# Designing a minibinder against dihydroneopterin aldolase

The starting design is a 65-residue minibinder that lays two helices against dihydroneopterin aldolase, a folate biosynthesis enzyme, here from Synergistaceae. All structures and effects on binding are a model's estimates, and none is measured.

Target: MLTTMTIKGIHFHAFHGALEVERELGQVLEIELSISYDVDPSSLDKDKMPPIMDASVYDIVQKVVMTTKFKAMEGLALEIARRIMLTYSVAELVSVVIRRRQLFIPGDVQSAEVEITVDREDLGEK

Starting binder: MDFDEIFLELFYEESKDLIEEYKEFLKENYGKMSIEELEEINREIRQEFKELYREAAEKAEEELQ

Co-folded model of the target and the binder:
């Protein structure tokens, strides 16, 4: 059975971005992610722990976001996905969205976002 | 150099003093601010840097000609 966990609306003030001002002063990033994994229906019992703990996923995201400094949002998103997949061998697909709502774009733009979707093959089966 | 490389260099040079001023402010106040307050400061920063951003983009376009 394919199962997907989604965590939405994660906010951090962190030091990522293509502009020096973004890396020096930081910006608020909104992160949404989903993790797809296979679960045997017979293992879903009132006495069984979830295969992936949402609090543990949040801690992984927080650590990556708060201890790195990426120029490209794609790089940050990939590192988040990579760390999740390294931690949970059952995870088959991770989708990460990084959204910015405070933009330098001169115009009426509500937000800009990058979305990546990563599987085991993308991480190099090697 | 392409447009992005020229633009990034010009924007940094024009904005570095203002970046340092905001950096000192944030250093003194960071632990006292909520995410919502940080979002508001980020909006203010974007607004204050907006003209420098536009000027750097115009200059970068001129250098490519």
């Amino acid at each position: 059975m394919l199962t997907t966990m989604t965590i939405k609306g994660i906010h951090f003030h962190a030091f990522h971005g293509a502009l020096e001002v973004e890396r020096e002063l930081g910006q608020v990033l909104e992160i949404e992610l989903s993790i797809s994994y296979d679960v045997d229906p017979s293992s879903l019992d009132k006495d069984k722990m979830p295969p992936i703990m949402d609090a543990s996923v949040y801690d992984i995201v927080q650590k990556v976001v708060m201890t790195t400094k990426f120029k490209a949002m794609e790089g940050l998103a990939l590192e988040i996905a990579r760390r999740i997949m390294l931690t949970y061998s059952v995870a088959e697909l991770v989708s990460v969205v990084i959204r910015r709502r405070q933009l330098f774009i001169p115009g009426d733009v509500q937000s800009a976002e990058v979305e990546i979707t990563v599987d085991r093959e993308d991480l190099g089966e090697k | 150099m392409d447009f992005d490389e020229i633009f990034l260099e010009l924007f940094y040079e024009e904005s570095k003093d203002l970046i340092e001023e905001y950096k000192e402010f944030l250093k003194e106040n960071y632990g006292k601010m909520s995410i919502e307050e940080l979002e508001e400061i980020n909006r203010e920063i974007r607004q204050e840097f907006k003209e420098l951003y536009r000027e750097a983009a115009e200059k970068a376009e001129e250098e490519l000609q």

The binder's first helix runs along target residues Leu19 to Leu25 and reaches His13. Its second helix meets the target strands bearing His11 and Gln27, and the loop from Gln102 to Phe104. Each variant is compared with the reference, the best design up to that point.

## R43K

Binder Arg43, in the second helix, rests against target Gln102. Swapping it for lysine is predicted to be harmless. Lys43 only grazes Gln102, which suggests that close contact here matters little. The reference stays.

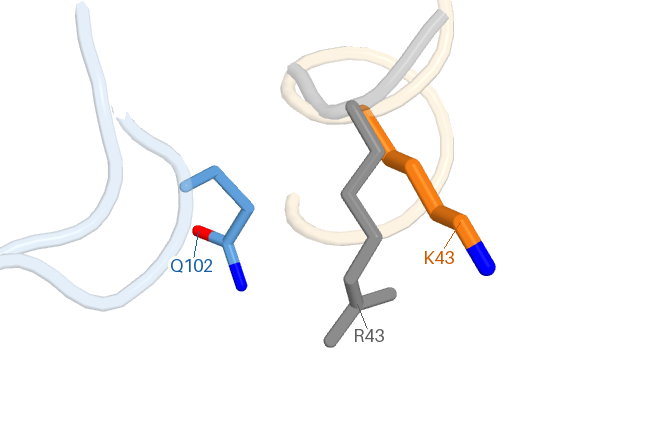
R43K beside target Gln102, with the old side chain in gray, the new one in orange and target residues in blue. In every panel, a dashed line is a polar contact in that particular model; the text goes by what most predictions agree on, which may be fewer bonds.

## L38Y

Leu38, also in the binder's second helix, leans on target His13. Tyrosine here is predicted to be very harmful and is dropped. The model cannot place this variant with confidence; the larger, rigid ring may not fit where leucine does.

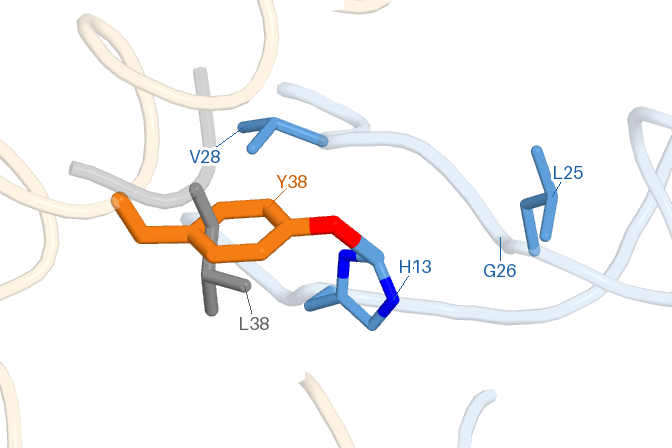
L38Y with target His13, Leu25, Gly26 and Val28.

## Y30K

Tyr30, late in the binder's first helix, lies against target His13 and hydrogen-bonds to it, including its backbone. The swap to lysine comes out as harmless in the prediction, leaving the reference as it is. Lys30 holds no lasting target contact, so the tyrosine's bonds seem dispensable.

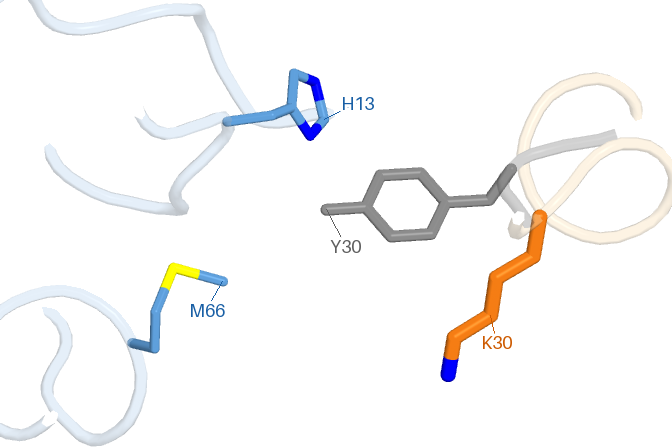
Y30K with target His13 and Met66.

## Y53L

In the second helix, binder Tyr53 sits against target Phe104. Leucine is predicted to be harmful and is not kept. It still touches Phe104, but may cover that ring less well than an aromatic partner does. Farther off, a hydrogen bond from binder Tyr30 to target His13 disappears.

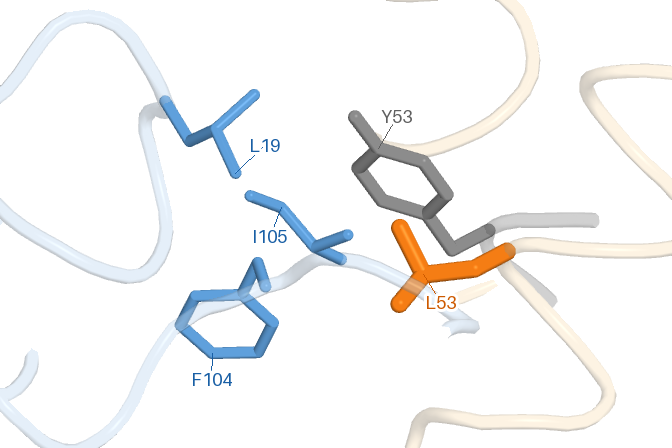
Y53L with target Leu19, Phe104 and Ile105.

## F7L

Binder Phe7, early in the first helix, just brushes target Leu19. The prediction for leucine is harmful, so Phe7 stays. Leu7 has no stable target contact, and distant contacts rearrange: binder Tyr30 loses its hydrogen bonds to target His13, while binder Asn42 gains one. The phenylalanine may help set how the helices sit.

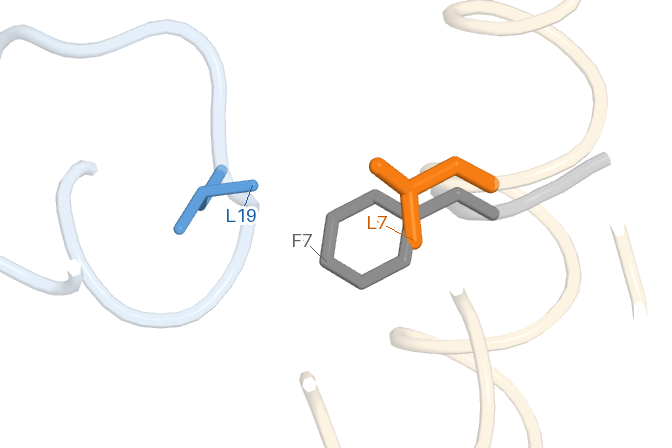
F7L beside target Leu19.

## L8I

Next door, binder Leu8 rests on target Leu19. Isoleucine is predicted to be helpful, and this variant becomes the reference. Ile8 makes only glancing contact with target Ala18 and Leu19, so the contacts do not explain the gain.

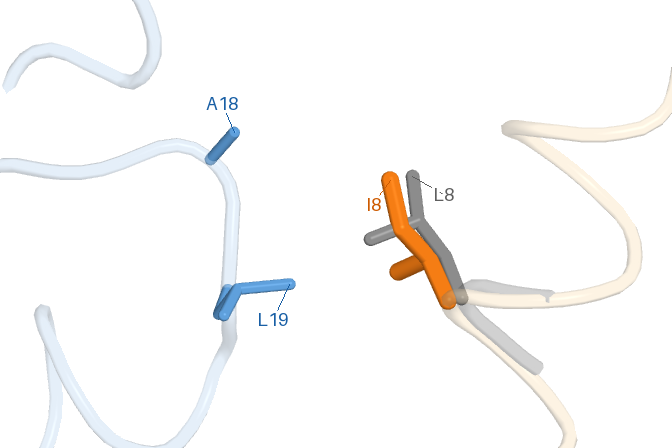
L8I with target Ala18 and Leu19.

## E39L and Y53N

These swaps both fall in the binder's second helix, where Glu39 touches target Val28 and Gln102, and Tyr53 meets target Phe104. Together they are predicted to be very harmful, and neither is kept. No reliable binding arrangement emerges. Losing the ring at 53 would fit the Y53L result, but the blame cannot be divided.

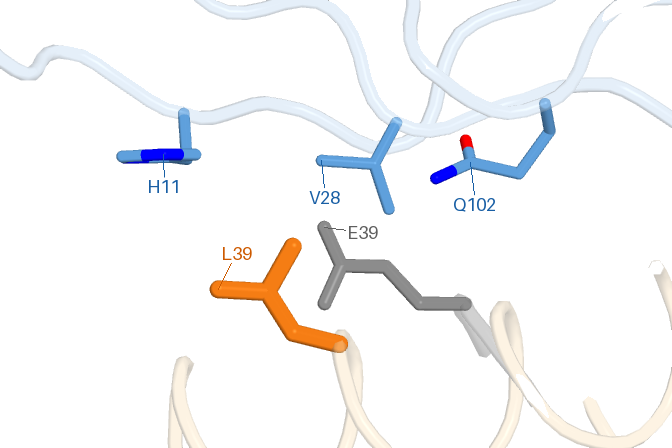
E39L with target His11, Val28 and Gln102.

## Y12D

Tyr12, in the binder's first helix, lies against target Glu20. Aspartate here is predicted to be helpful and joins Ile8 in the reference.

Asp12 hydrogen-bonds to the backbone of Glu20, although it also brings like charges close. Binder Lys16 now forms a salt bridge with Glu20, binder Ile19 reaches the same residue, and binder Tyr30 meets target Phe15. The new interactions plausibly outweigh the repulsion.

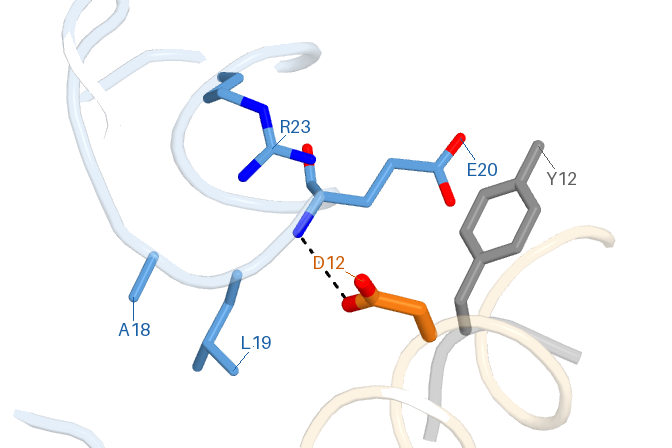
Y12D with target Ala18, Leu19, Glu20 and Arg23.

## R46P

From the second helix, binder Arg46 hydrogen-bonds to target Gln27 and the Gln102 backbone, and lies along Gln102, Leu103 and Phe104. Proline is predicted to be very harmful and is discarded. Pro46 makes no lasting target contact, and binder Glu39 and Arg43 lose hold of Gln102. Lacking a backbone NH, proline probably disturbs the helix as well.

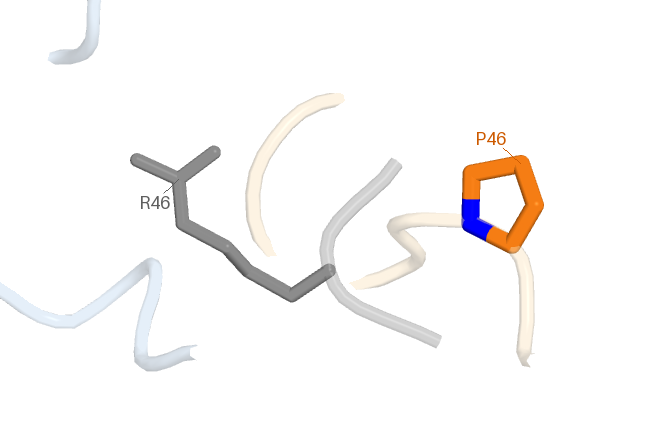
R46P, with the old binder laid onto the new pose and no target residue close enough to draw.

## F11M

Binder Phe11, in the first helix, spans target Leu19 and Phe104. With methionine, the predicted effect is very harmful, so Phe11 remains. Met11 keeps Leu19 but loses Phe104, which binder Ile45 now touches. A broad ring appears better suited than a flexible chain to joining these hydrophobic residues.

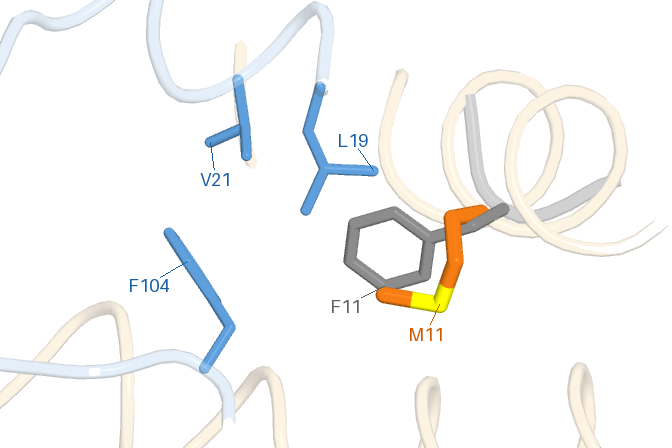
F11M with target Leu19, Val21 and Phe104.

## R46E

This swap reverses the charge of binder Arg46, which bonds to target Gln27 and the Gln102 backbone. It is predicted to be harmful, and the reference stands. Glu46 still touches Gln102 and Phe104, but a carboxylate cannot donate hydrogen bonds as arginine does, a likely cause of the loss. Binder Phe11 also slips off target Phe104.

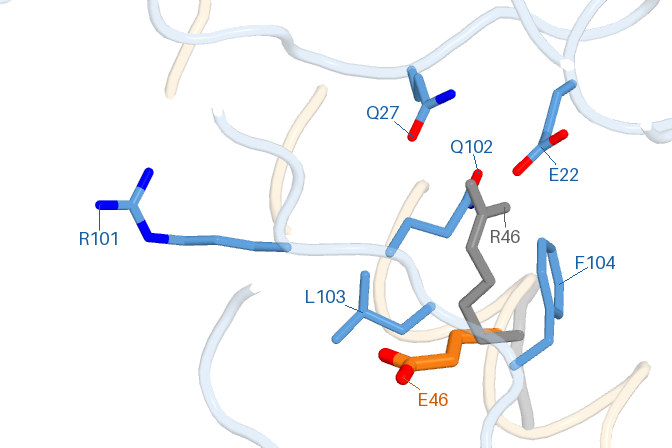
R46E with target Gln27, Gln102, Leu103 and Phe104 among the surrounding residues.

## K16P and R46F

Binder Lys16 pairs with target Glu20, while binder Arg46 ties target Gln27 to the Gln102 loop. The combination is predicted to be very harmful and is set aside. Pro16 gives up the salt bridge and may kink the first helix. Phe46 lies against target Leu103, Phe104 and Ile105 without arginine's hydrogen bonds. Either change could be responsible.

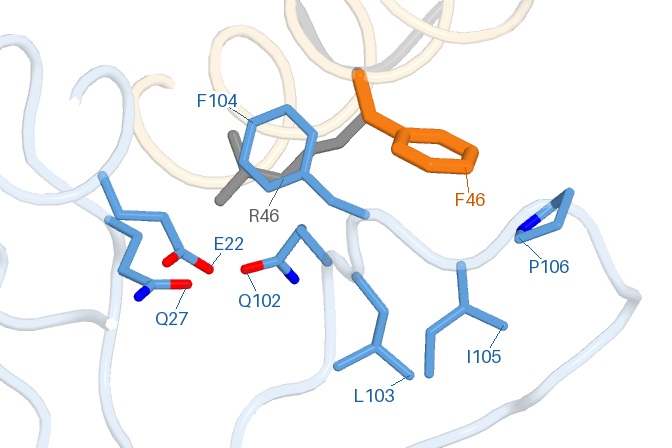
R46F with nearby target residues, including Gln27, Leu103, Phe104 and Ile105.

## I35L and R46D

Binder Ile35, early in the second helix, touches target His11 and Phe12; binder Arg46 reaches Gln27 and the Gln102 loop. The model predicts this pair to be very harmful, and neither carries forward. Leu35 trades Phe12 for target Val28. Asp46 touches Gln102 and bonds to the Phe104 backbone but misses Gln27. This fits the other losses at 46, though Leu35 may contribute.

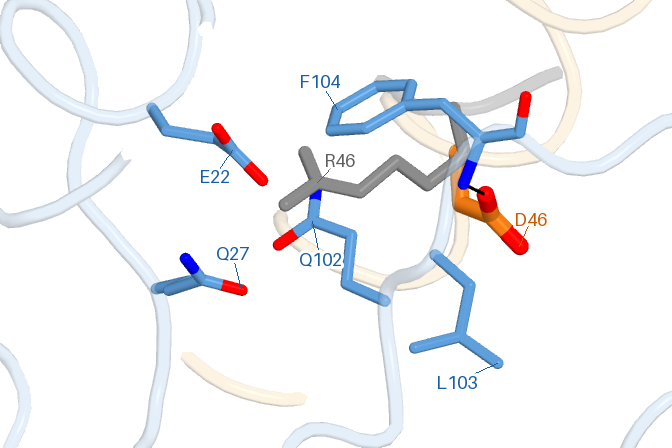
R46D with target Glu22, Gln27, Gln102, Leu103 and Phe104.

## R43H

Binder Arg43 still rests on target Gln102. Histidine in its place is predicted to be harmless, and the reference is unchanged. His43 hydrogen-bonds to Gln102, a reminder that an added bond need not bring a net gain.

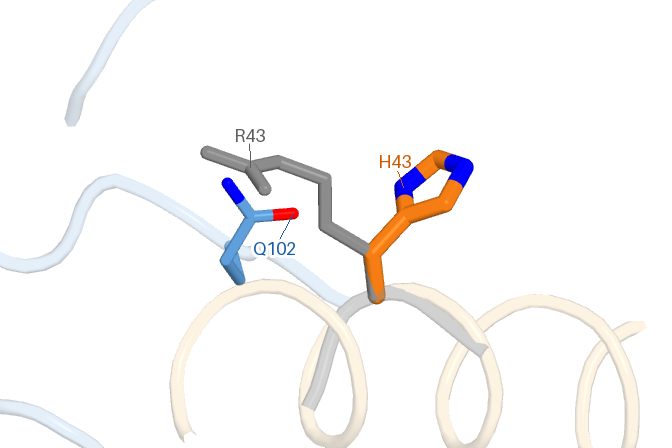
R43H beside target Gln102.

## Y30K and I41F

In the reference, binder Tyr30 now touches target His13 and Phe15 and bonds to the Leu25 backbone. Binder Ile41, in the second helix, has no regular target contact. The swaps together are predicted to be helpful, and both enter the reference.

Lys30 lies against His13 and hydrogen-bonds to it, while Phe41 skims Leu25. Y30K alone made little difference earlier, which hints at a role for Phe41. That was in a different background, however, so neither swap can claim the credit.

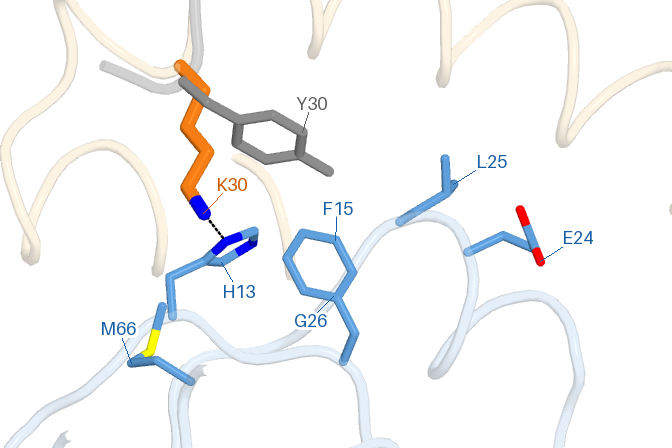
Y30K with nearby target residues, including His13, Phe15 and Leu25.

## F25W

Binder Phe25, in the first helix, has no consistent contact with the target. Tryptophan is predicted to be harmless but is not adopted. Trp25 also stays clear of the target, which probably explains the lack of effect.

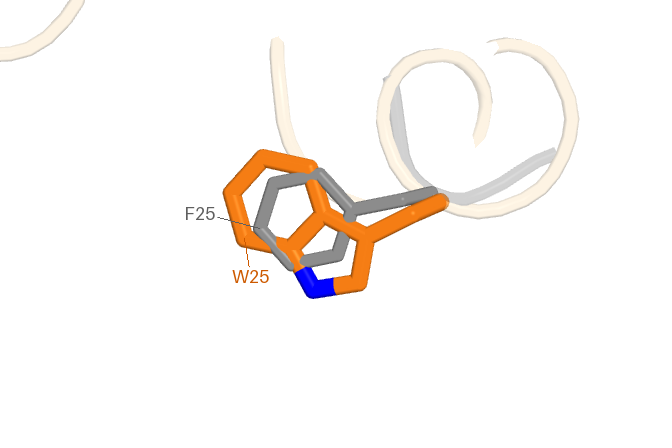
F25W, with no target residue close enough to draw.

## The final design

The best design carries L8I, Y12D, Y30K and I41F. It is predicted to be far better than the start, with a confidently modelled interface.

Final binder: MDFDEIFIELFDEESKDLIEEYKEFLKENKGKMSIEELEEFNREIRQEFKELYREAAEKAEEELQ

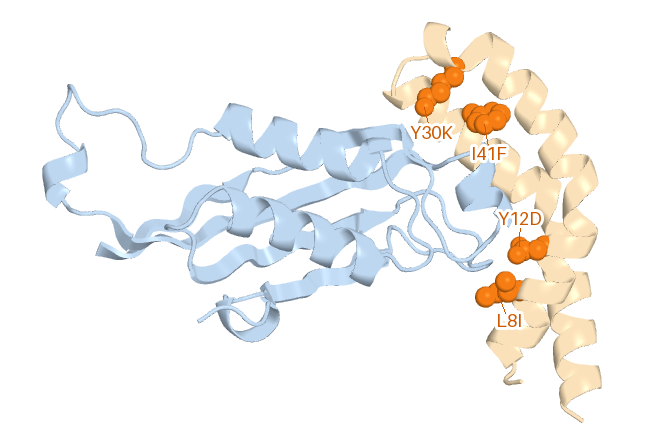
The final complex, with the target in pale blue, the binder in pale orange and side chains that differ from the start as orange spheres.

## What this target wants

The predictions favor aromatic rings at binder positions 11 and 53, against target Phe104, and a long hydrogen-bond donor at 46, where arginine reaches target Gln27 and the Gln102 backbone. Binder Ile19, Tyr22, Leu26, Ile45 and Phe49 cover the hydrophobic patch at target Val21 and Leu25, though no swap tests them.

Around target Glu20, the predictions favor binder Asp12 bonding to the backbone and Lys16 supplying a positive charge; binder Lys23 likewise pairs with target Glu24. They also favor Phe7, Ile8, and Lys30 together with Phe41. Position 43 tolerates lysine or histidine, and 25 accepts tryptophan.

The modelled outcomes argue against tyrosine's bulk at 38, giving up the rings at 7, 11 or 53, introducing proline within the helices, and replacing Arg46.